Designing a minibinder for a Bacteroidota ankyrin repeat protein

The chemical problem at this site is that greasy and polar surfaces sit side by side. The target, an ankyrin repeat-containing protein from Bacteroidota, displays aromatic rings on its helices, next to loops bearing asparagines and charged groups. Covering a ring is generally favorable, but covering a polar group costs energy unless its hydrogen bonds to water are replaced.

Target sequence: MGIFSKKEKKSEVKSSYNEENEINLFDVDIHSEAFLEKVRELKDVNKKFQKGFNLLHFACEYHNIQLAKELLERNIAIEEKNIHGNTPLWIAVFNSKENYEMVDLLMLHHANPNSVNNAGNTPLKLAESFGDELLIRRLKPTG

Starting binder, 64 residues: MTYEENFKKVAKEFKEMLEKGDKEIEEAKKNGKDPEDVLEDYEWDILAFEKALKWLAEKIKKQQ

Predicted complex (target, then binder):
């Protein structure tokens, strides 16, 4: 959790009344093996939670690489936009802080660095705003 | 580009984004729409600019 978000902390998982998934997700640490086991039991990995987050958004927010890998193997909607128009890749860039592993994983799976959020920003534009040249390079096609 | 040059660039971009958001709020009011919906669209981007500026300030401080 490198990024403070007052609304996100309060609302994205704990206020959802999803009978099967809310109880399991709130009862265990997102970084735990128990969390992964609960995710493996889900019939539909594309389930959406409060504020339009899917599980890949959460994996990016919490830097959970193993969760992200498993979700991508199960064909989670990699371009899903939450209510702010942010894709999982946008969140991965937002949270990178010089750790590029999540960005690299998403780009390996062909995430779109030019997806436009509700404010008109993109993952690539965000990286350009950070001025992090290593991050920017990862978001561009290789020549 | 130095961290100082990047800081100035990001601060200018942040100001421009806030000006865009202010115009959209005024347009929402004229059209009878809730301006809070505009604020919600910019929420994460505001946080992103604040994070970028803090990160750059930390880098500038560490160069000293």
């Amino acid at each position: 959790m490198g990024i403070f978000s007052k609304k996100e902390k309060k609302s994205e998982v704990k206020s959802s009344y999803n009978e099967e998934n809310e109880i399991n997700l709130f009862d265990v640490d997102i970084h735990s093996e128990a969390f992964l086991e609960k995710v493996r039991e889900l019939k539909d990995v594309n389930k959406k939670f409060q504020k339009g987050f899917n599980l890949l958004h959460f994996a990016c927010e919490y830097h959970n690489i193993q969760l992200a890998k498993e979700l991508l193997e199960r064909n989670i909607a990699i371009e899903e936009k939450n209510i702010h128009g942010n894709t999982p890749l946008w969140i991965a860039v937002f949270n990178s802080k010089e750790n590029y592993e999540m960005v690299d994983l998403l780009m390996l799976h062909h995430a779109n660095p030019n997806s436009v959020n509700n404010a008109g920003n993109t993952p690539l534009k965000l990286a350009e705003s950070f001025g992090d040249e290593l991050l920017i390079r990862r978001l561009k096609p290789t020549g | 580009m130095t961290y100082e040059e990047n800081f100035k660039k990001v601060a200018k971009e942040f100001k421009e984004m806030l000006e865009k958001g202010d115009k959209e709020i005024e347009e929402a009011k004229k059209n009878g729409k809730d301006p809070e919906d505009v604020l919600e669209d910019y929420e994460w981007d505001i946080l992103a600019f604040e994070k970028a500026l803090k990160w750059l300030a930390e880098k500038i401080k560490k160069q000293q």

All structures and binding effects here are computed rather than measured, so they may be mistaken. Each step makes one or more substitutions in the template, meaning the best binder so far, and is compared with it.

Step 1. Changing Trp55 to Lys in the binder's second helix gives a predicted gain. The tryptophan only grazes target Glu98 and Phe130, whereas lysine rests against Phe130, perhaps because a flexible chain settles there more easily. Elsewhere, binder Asn6, Trp44 and Lys51 pick up contacts with target Glu128, Glu61 and Phe130, respectively. Lys55 enters the template.

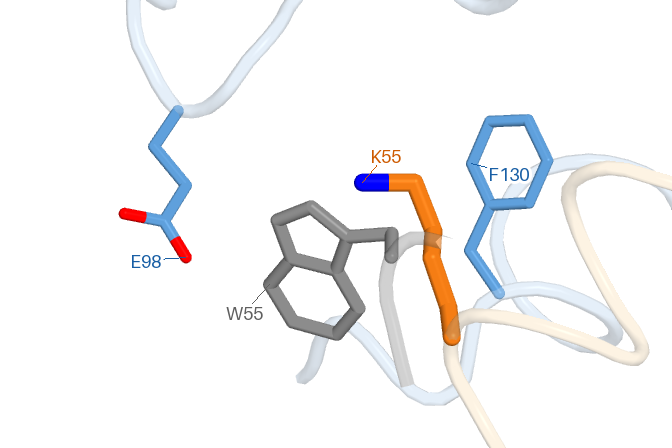
Trp55 to Lys, with the old side chain gray, the new one orange, and target Glu98 and Phe130 blue. The close-ups each come from a single predicted structure, whose polar contacts are dashed; the text counts only contacts that most of the models share.

Step 2. With Asn6 to Leu, in the first helix, predicted binding is improved. Asparagine's hydrogen bond to the backbone of target Glu128 disappears, and leucine merely brushes Glu128, Ser129 and Gly131. Binder Trp44 also leaves target Glu61. These contacts do not explain the gain, but Leu6 is carried forward.

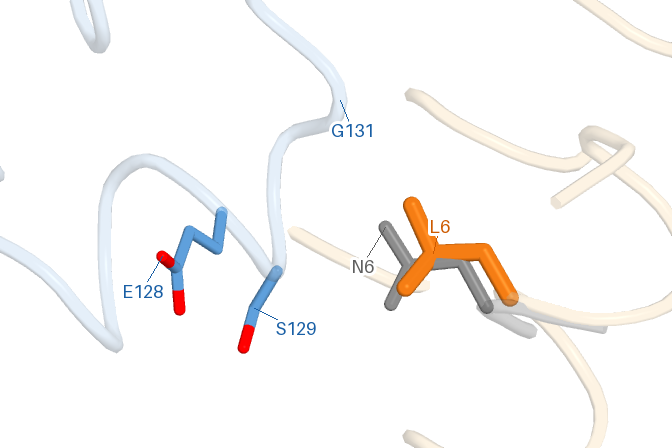
Asn6 to Leu beside target Glu128, Ser129 and Gly131.

Step 3. Ala52 to Met, in the second helix, brings a large predicted loss. Alanine sits against target Ser129 and Phe130, while the methionine variant cannot be placed reliably on the target. Methionine may fit poorly in this template's arrangement, though there is no dependable structure to show how. Ala52 stays.

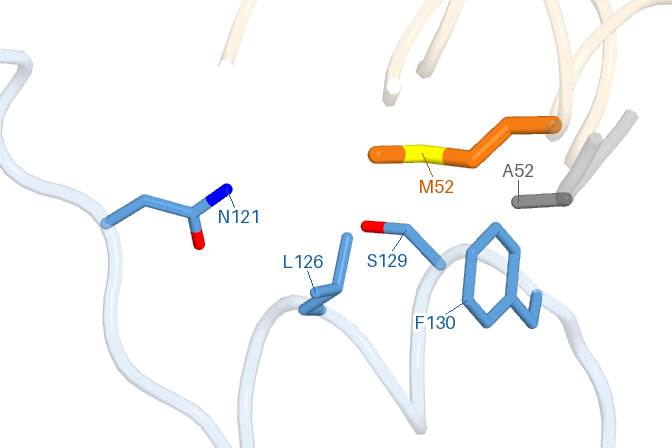
Ala52 to Met among target Asn121, Leu126, Ser129 and Phe130.

Step 4. Glu40 to His, Tyr42 to Glu and Leu56 to Arg, all in the second helix, together rank far lower. In the template, Glu40 meets target Ile83 and His84 and forms a salt bridge, Tyr42 covers target Ala119, and Leu56 lies against target Phe130. The variant yields no trustworthy complex. Putting charges at two packing positions is a plausible cause, but no substitution can be singled out, and none is kept.

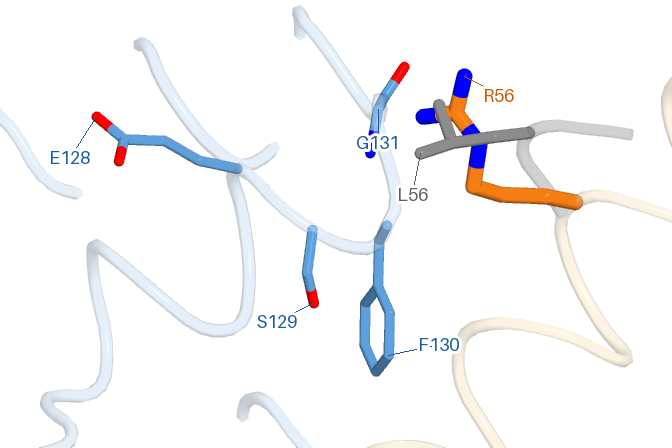
Leu56 to Arg near target Glu128, Ser129, Phe130 and Gly131.

Step 5. For Leu6 to Tyr, Val10 to Ile and Glu13 to Arg, along the first helix, the predicted effect is strongly negative. Locally little looks amiss: Tyr6 sits more firmly on target Gly131, Ile10 keeps valine's contact with target Ser129, and Arg13 is loosely engaged, like the glutamate before it. The cost may lie in the second helix, where binder Lys51 loses target Phe94 and binder Lys55 loses target Phe130. The template stands.

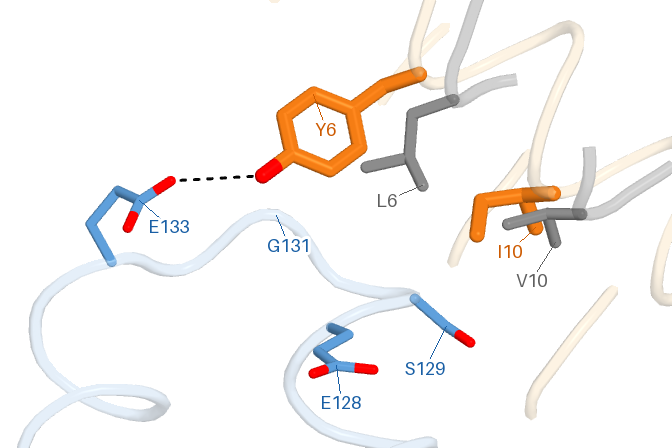
Leu6 to Tyr and Val10 to Ile, with target Glu128, Ser129, Gly131 and Glu133.

Step 6. Combining Lys51 to Asp, Ala52 to Tyr and Lys55 to Tyr in the second helix is predicted to be advantageous. Position 51 keeps target Phe94, gives up Phe130 and forms a salt bridge with Lys97. Position 52 trades target Ser129 for Lys97 while retaining Phe130. Position 55 moves from target Phe130 to lie along Lys97 and Glu98, hydrogen bonding to the latter. The binder shifts, so its Lys9 bonds to the target backbone at Glu128 and Ser129, while its Glu40 loses polar contacts. Offering target Lys97 both a countercharge and rings for its hydrocarbon stem probably helps, although the credit belongs to the set. All three join the template.

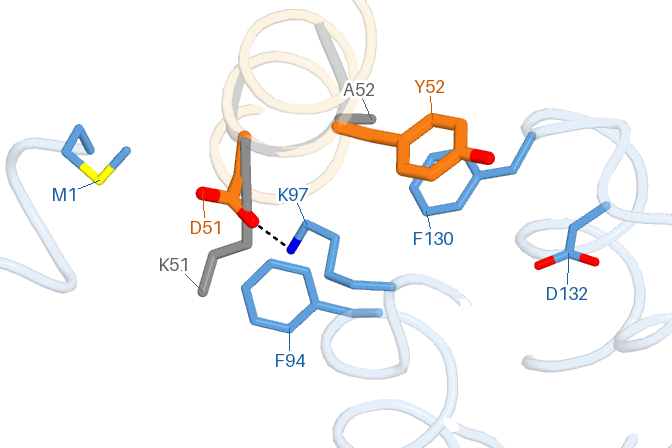
Ala52 to Tyr and Lys51 to Asp near target Phe94, Lys97 and Phe130, with the old binder laid onto the new pose.

Step 7. Tyr52 to Met alone is predicted to be severely damaging. The tyrosine spans target Lys97 and Phe130, and with methionine the model finds no convincing placement for the binder. This suggests that the ring helps support the present arrangement, and Tyr52 is retained.

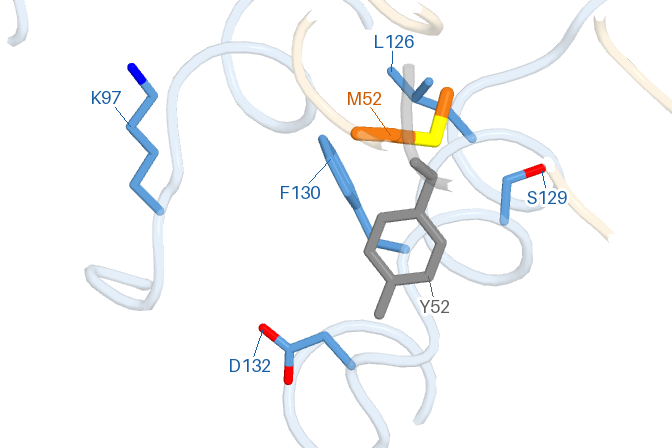
Tyr52 to Met amid target Lys97, Leu126, Ser129, Phe130 and Asp132.

Step 8. Trp44 to Gln, in the second helix, leaves predicted binding essentially unchanged. Tryptophan nestles among target Phe53, His84, Trp90, Ile91 and Phe94. Glutamine keeps His84 and Trp90 and adds hydrogen bonds to target Asn82 and Asn86. Those bonds may offset the lost hydrophobic contact, since this pocket offers both kinds of partner. The template keeps Trp44.

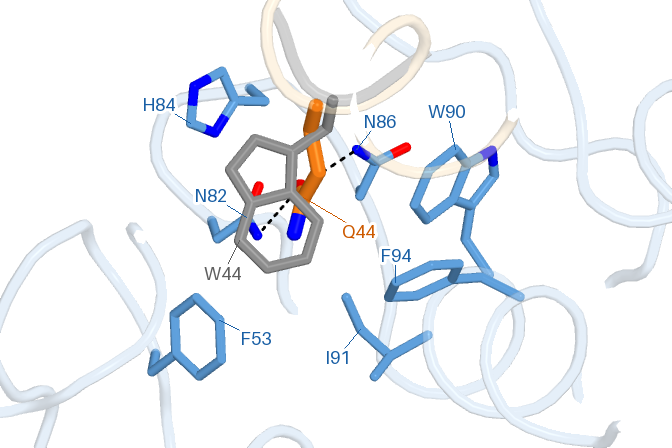
Trp44 to Gln with target Phe53, Asn82, His84, Asn86, Trp90 and Phe94.

Step 9. Leu6 to Arg, Leu47 to Glu and Tyr52 to Met, spread over both helices, are predicted to be tolerated, with no clear change. Where Leu6 meets only target Gly131, arginine also pairs with Glu98, bonds to the Phe130 backbone and touches Asp132. Glu47 preserves leucine's contact with target Phe94, and Met52 holds target Phe130 but not Lys97. Given step 7, the companion substitutions appear to compensate for methionine, possibly through the arginine's new contacts. None is adopted.

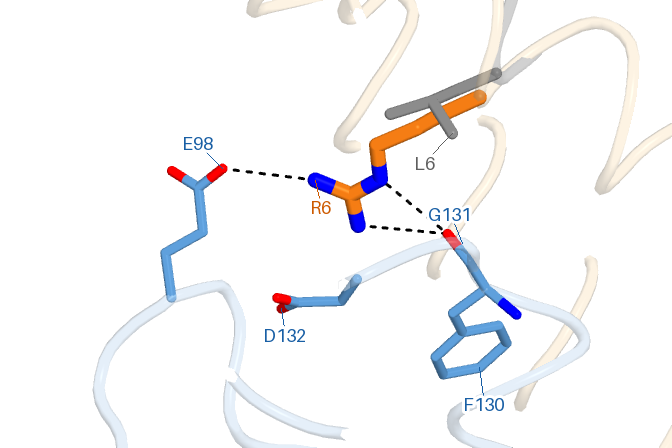
Leu6 to Arg beside target Glu98, Phe130, Gly131 and Asp132.

Step 10. The predicted effect of Tyr55 to Trp is about neutral. Either ring lies along target Lys97 and Glu98, but tryptophan lacks the hydrogen bond to Glu98. Covering these side chains may therefore matter more than that bond. Tyr55 remains.

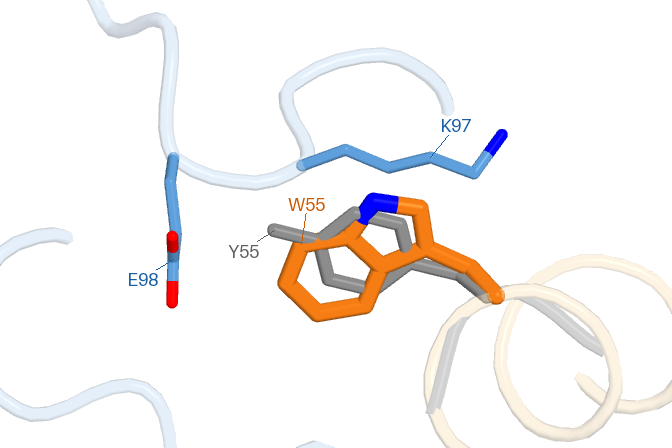
Tyr55 to Trp by target Lys97 and Glu98, with the old binder overlaid on the new pose.

Step 11. Asp45 to Ser, in the second helix, reduces predicted binding. The carboxylate hydrogen bonds to target Asn117 and Asn121, whereas serine only skims them, along with Trp90 and Ala119. It is presumably too short to bridge the two loop asparagines. Binder Tyr52 also slips off target Lys97, and Asp45 is kept.

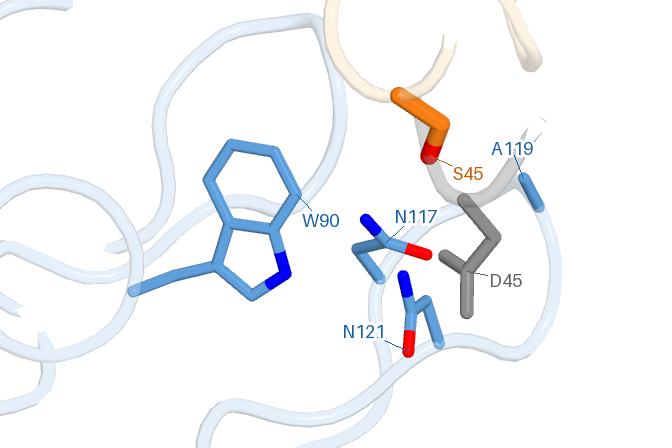
Asp45 to Ser facing target Trp90, Asn117, Ala119 and Asn121.

Step 12. Making Trp44 to Thr, Asp45 to Gln and Lys59 to His together produces a large predicted loss. Thr44 touches target His84 and bonds to Asn86 but abandons the rest of tryptophan's pocket. Gln45 meets target Trp90 and bonds to Asn121, but no longer to Asn117. Position 59 stays at the fringe of target Glu98. Weakening two neighboring positions at once is a likely explanation, though their shares cannot be separated. The set is dropped.

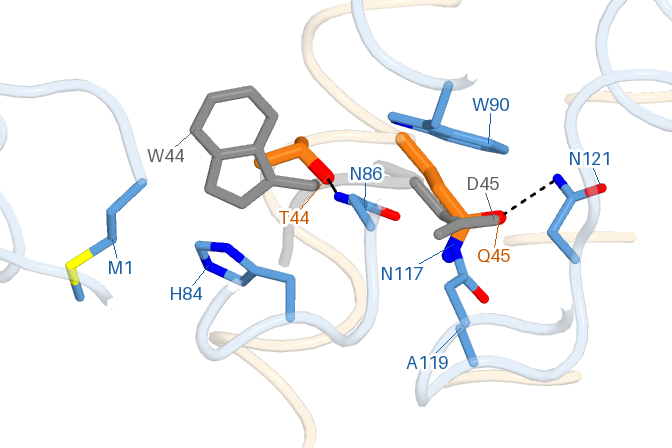
Trp44 to Thr and Asp45 to Gln, with target His84, Asn86, Trp90, Asn117 and Asn121.

Step 13. The variant with Tyr52 to Phe, Lys54 to Tyr and Lys59 to Arg ranks far lower. Phe52 keeps target Phe130 but exchanges Lys97 for Phe94, while positions 54 and 59 make little or no contact before or after. The binder shifts, its Leu6 leaving target Gly131 and its Tyr55 no longer lying against target Glu98. The missing hydroxyl at 52 could be responsible, but this step does not isolate it. The template is unchanged.

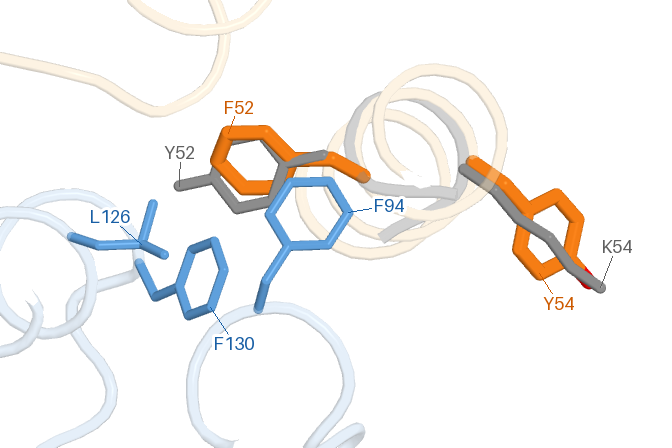
Tyr52 to Phe and Lys54 to Tyr with target Phe94, Leu126 and Phe130, the old binder superimposed on the new pose.

Step 14. On changing Phe49 to Val in the second helix, predicted binding is sharply reduced. The phenyl ring presses against target Ser129 and Phe130, which the shorter valine hardly reaches. Binder Lys9 and Lys20 also lose their hydrogen bonds to the target backbone, so the ring may help seat the first helix as well. Phe49 stays.

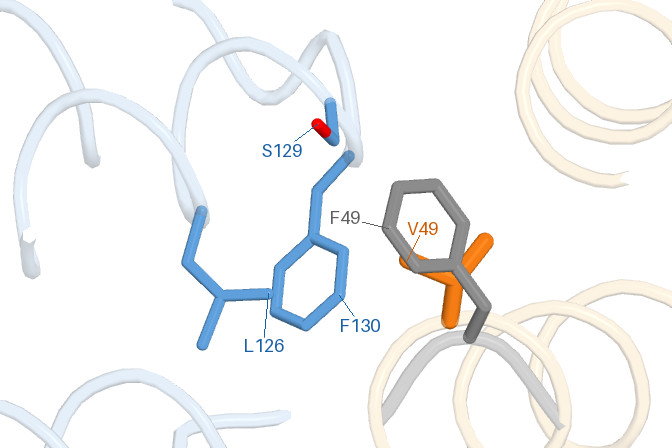
Phe49 to Val near target Leu126, Ser129 and Phe130, with the old binder laid onto the new pose.

Step 15. Leu47 to Tyr ranks about level with the template. Both side chains rest on target Phe94, and tyrosine adds packing and a hydrogen bond with the target's own Lys9. That residue lies near the target's N terminus, which may be too mobile for the contact to be worth much. Leu47 is retained.

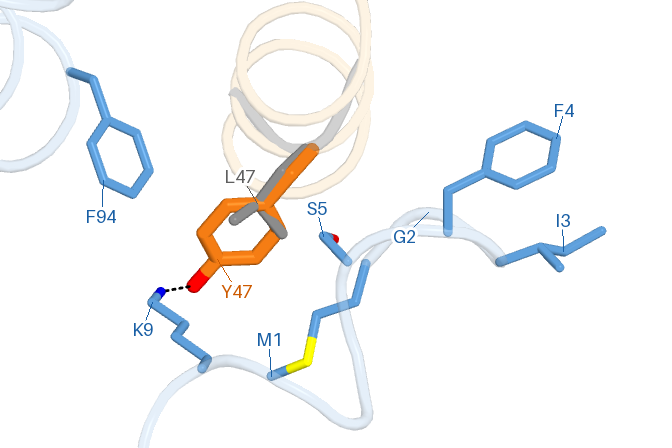
Leu47 to Tyr with target Phe94, Lys9 and Met1 through Ser5.

Step 16. Val10 to Phe, in the first helix, has a negative predicted effect. Valine touches target Phe130, and phenylalanine adds Ser129. However, binder Leu6 loses target Gly131, and binder Lys9 loses its bonds to the backbone of target Glu128 and Ser129. The larger side chain seems to gain contact at its neighbors' expense, and Val10 remains.

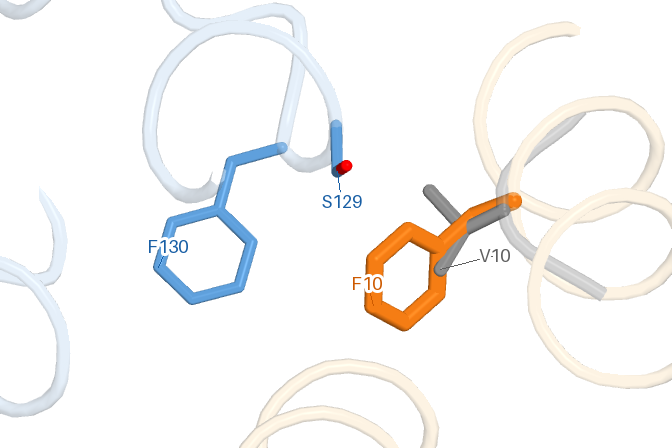
Val10 to Phe beside target Ser129 and Phe130, with the old binder overlaid on the new pose.

Step 17. Tyr52 to Val is predicted to be highly damaging. Valine contacts target Ser129 and Phe130, as alanine once did, and misses Lys97. The binder shifts, and its Leu6 and Lys9 lose their hold on the target. Valine probably lacks the reach this template relies on, and it is not adopted.

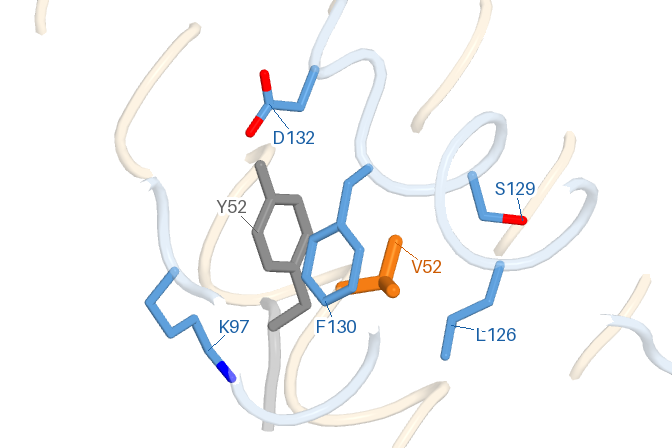
Tyr52 to Val among target Lys97, Leu126, Ser129, Phe130 and Asp132.

The best design overall comes from step 6. It ranks far higher than the start and has a confidently predicted interface. Its net substitutions are Asn6 to Leu, Lys51 to Asp, Ala52 to Tyr and Trp55 to Tyr.

Final binder: MTYEELFKKVAKEFKEMLEKGDKEIEEAKKNGKDPEDVLEDYEWDILAFEDYLKYLAEKIKKQQ

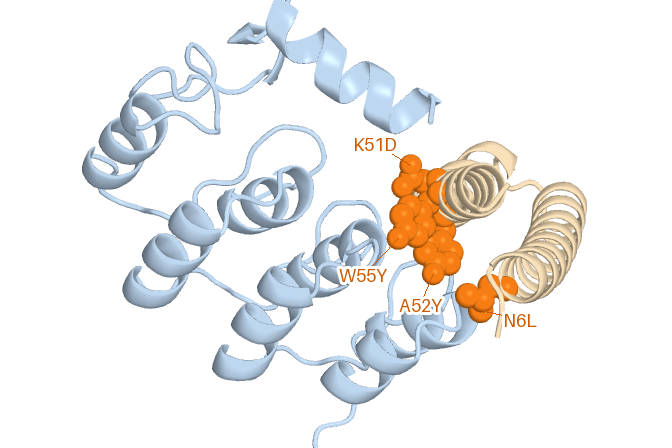
The final complex, with the target pale blue, the binder pale orange and side chains that differ from the start as orange spheres.

So what does this target want? The predictions favor a second helix that covers the aromatic surface and satisfies the polar groups beside it. Binder Trp44, Leu47 and Ala48 cover the patch around target Trp90 and Phe94, with room for Gln at 44 or Tyr at 47. Binder position 45 favors an aspartate bridging target Asn117 and Asn121, and position 49 a large hydrophobic group against target Ser129 and Phe130. Around target Lys97 and Glu98, the favored binder combination is an acid at 51, tyrosine at 52 and an aromatic ring, Tyr or Trp, at 55.

On the binder's first helix, the predictions favor Leu6 and a compact Val10, with Lys9, Glu13 and Lys20 supplying hydrogen bonds. They argue against shortening 45 or 49, enlarging 10, or replacing Tyr52 without compensation elsewhere, and against the set that puts charges at 42 and 56. Several predicted losses coincide with binder Lys9 letting go of the target backbone, although step 9 tolerates this alongside new contacts nearby, so judge each substitution by its modelled effect on the whole interface.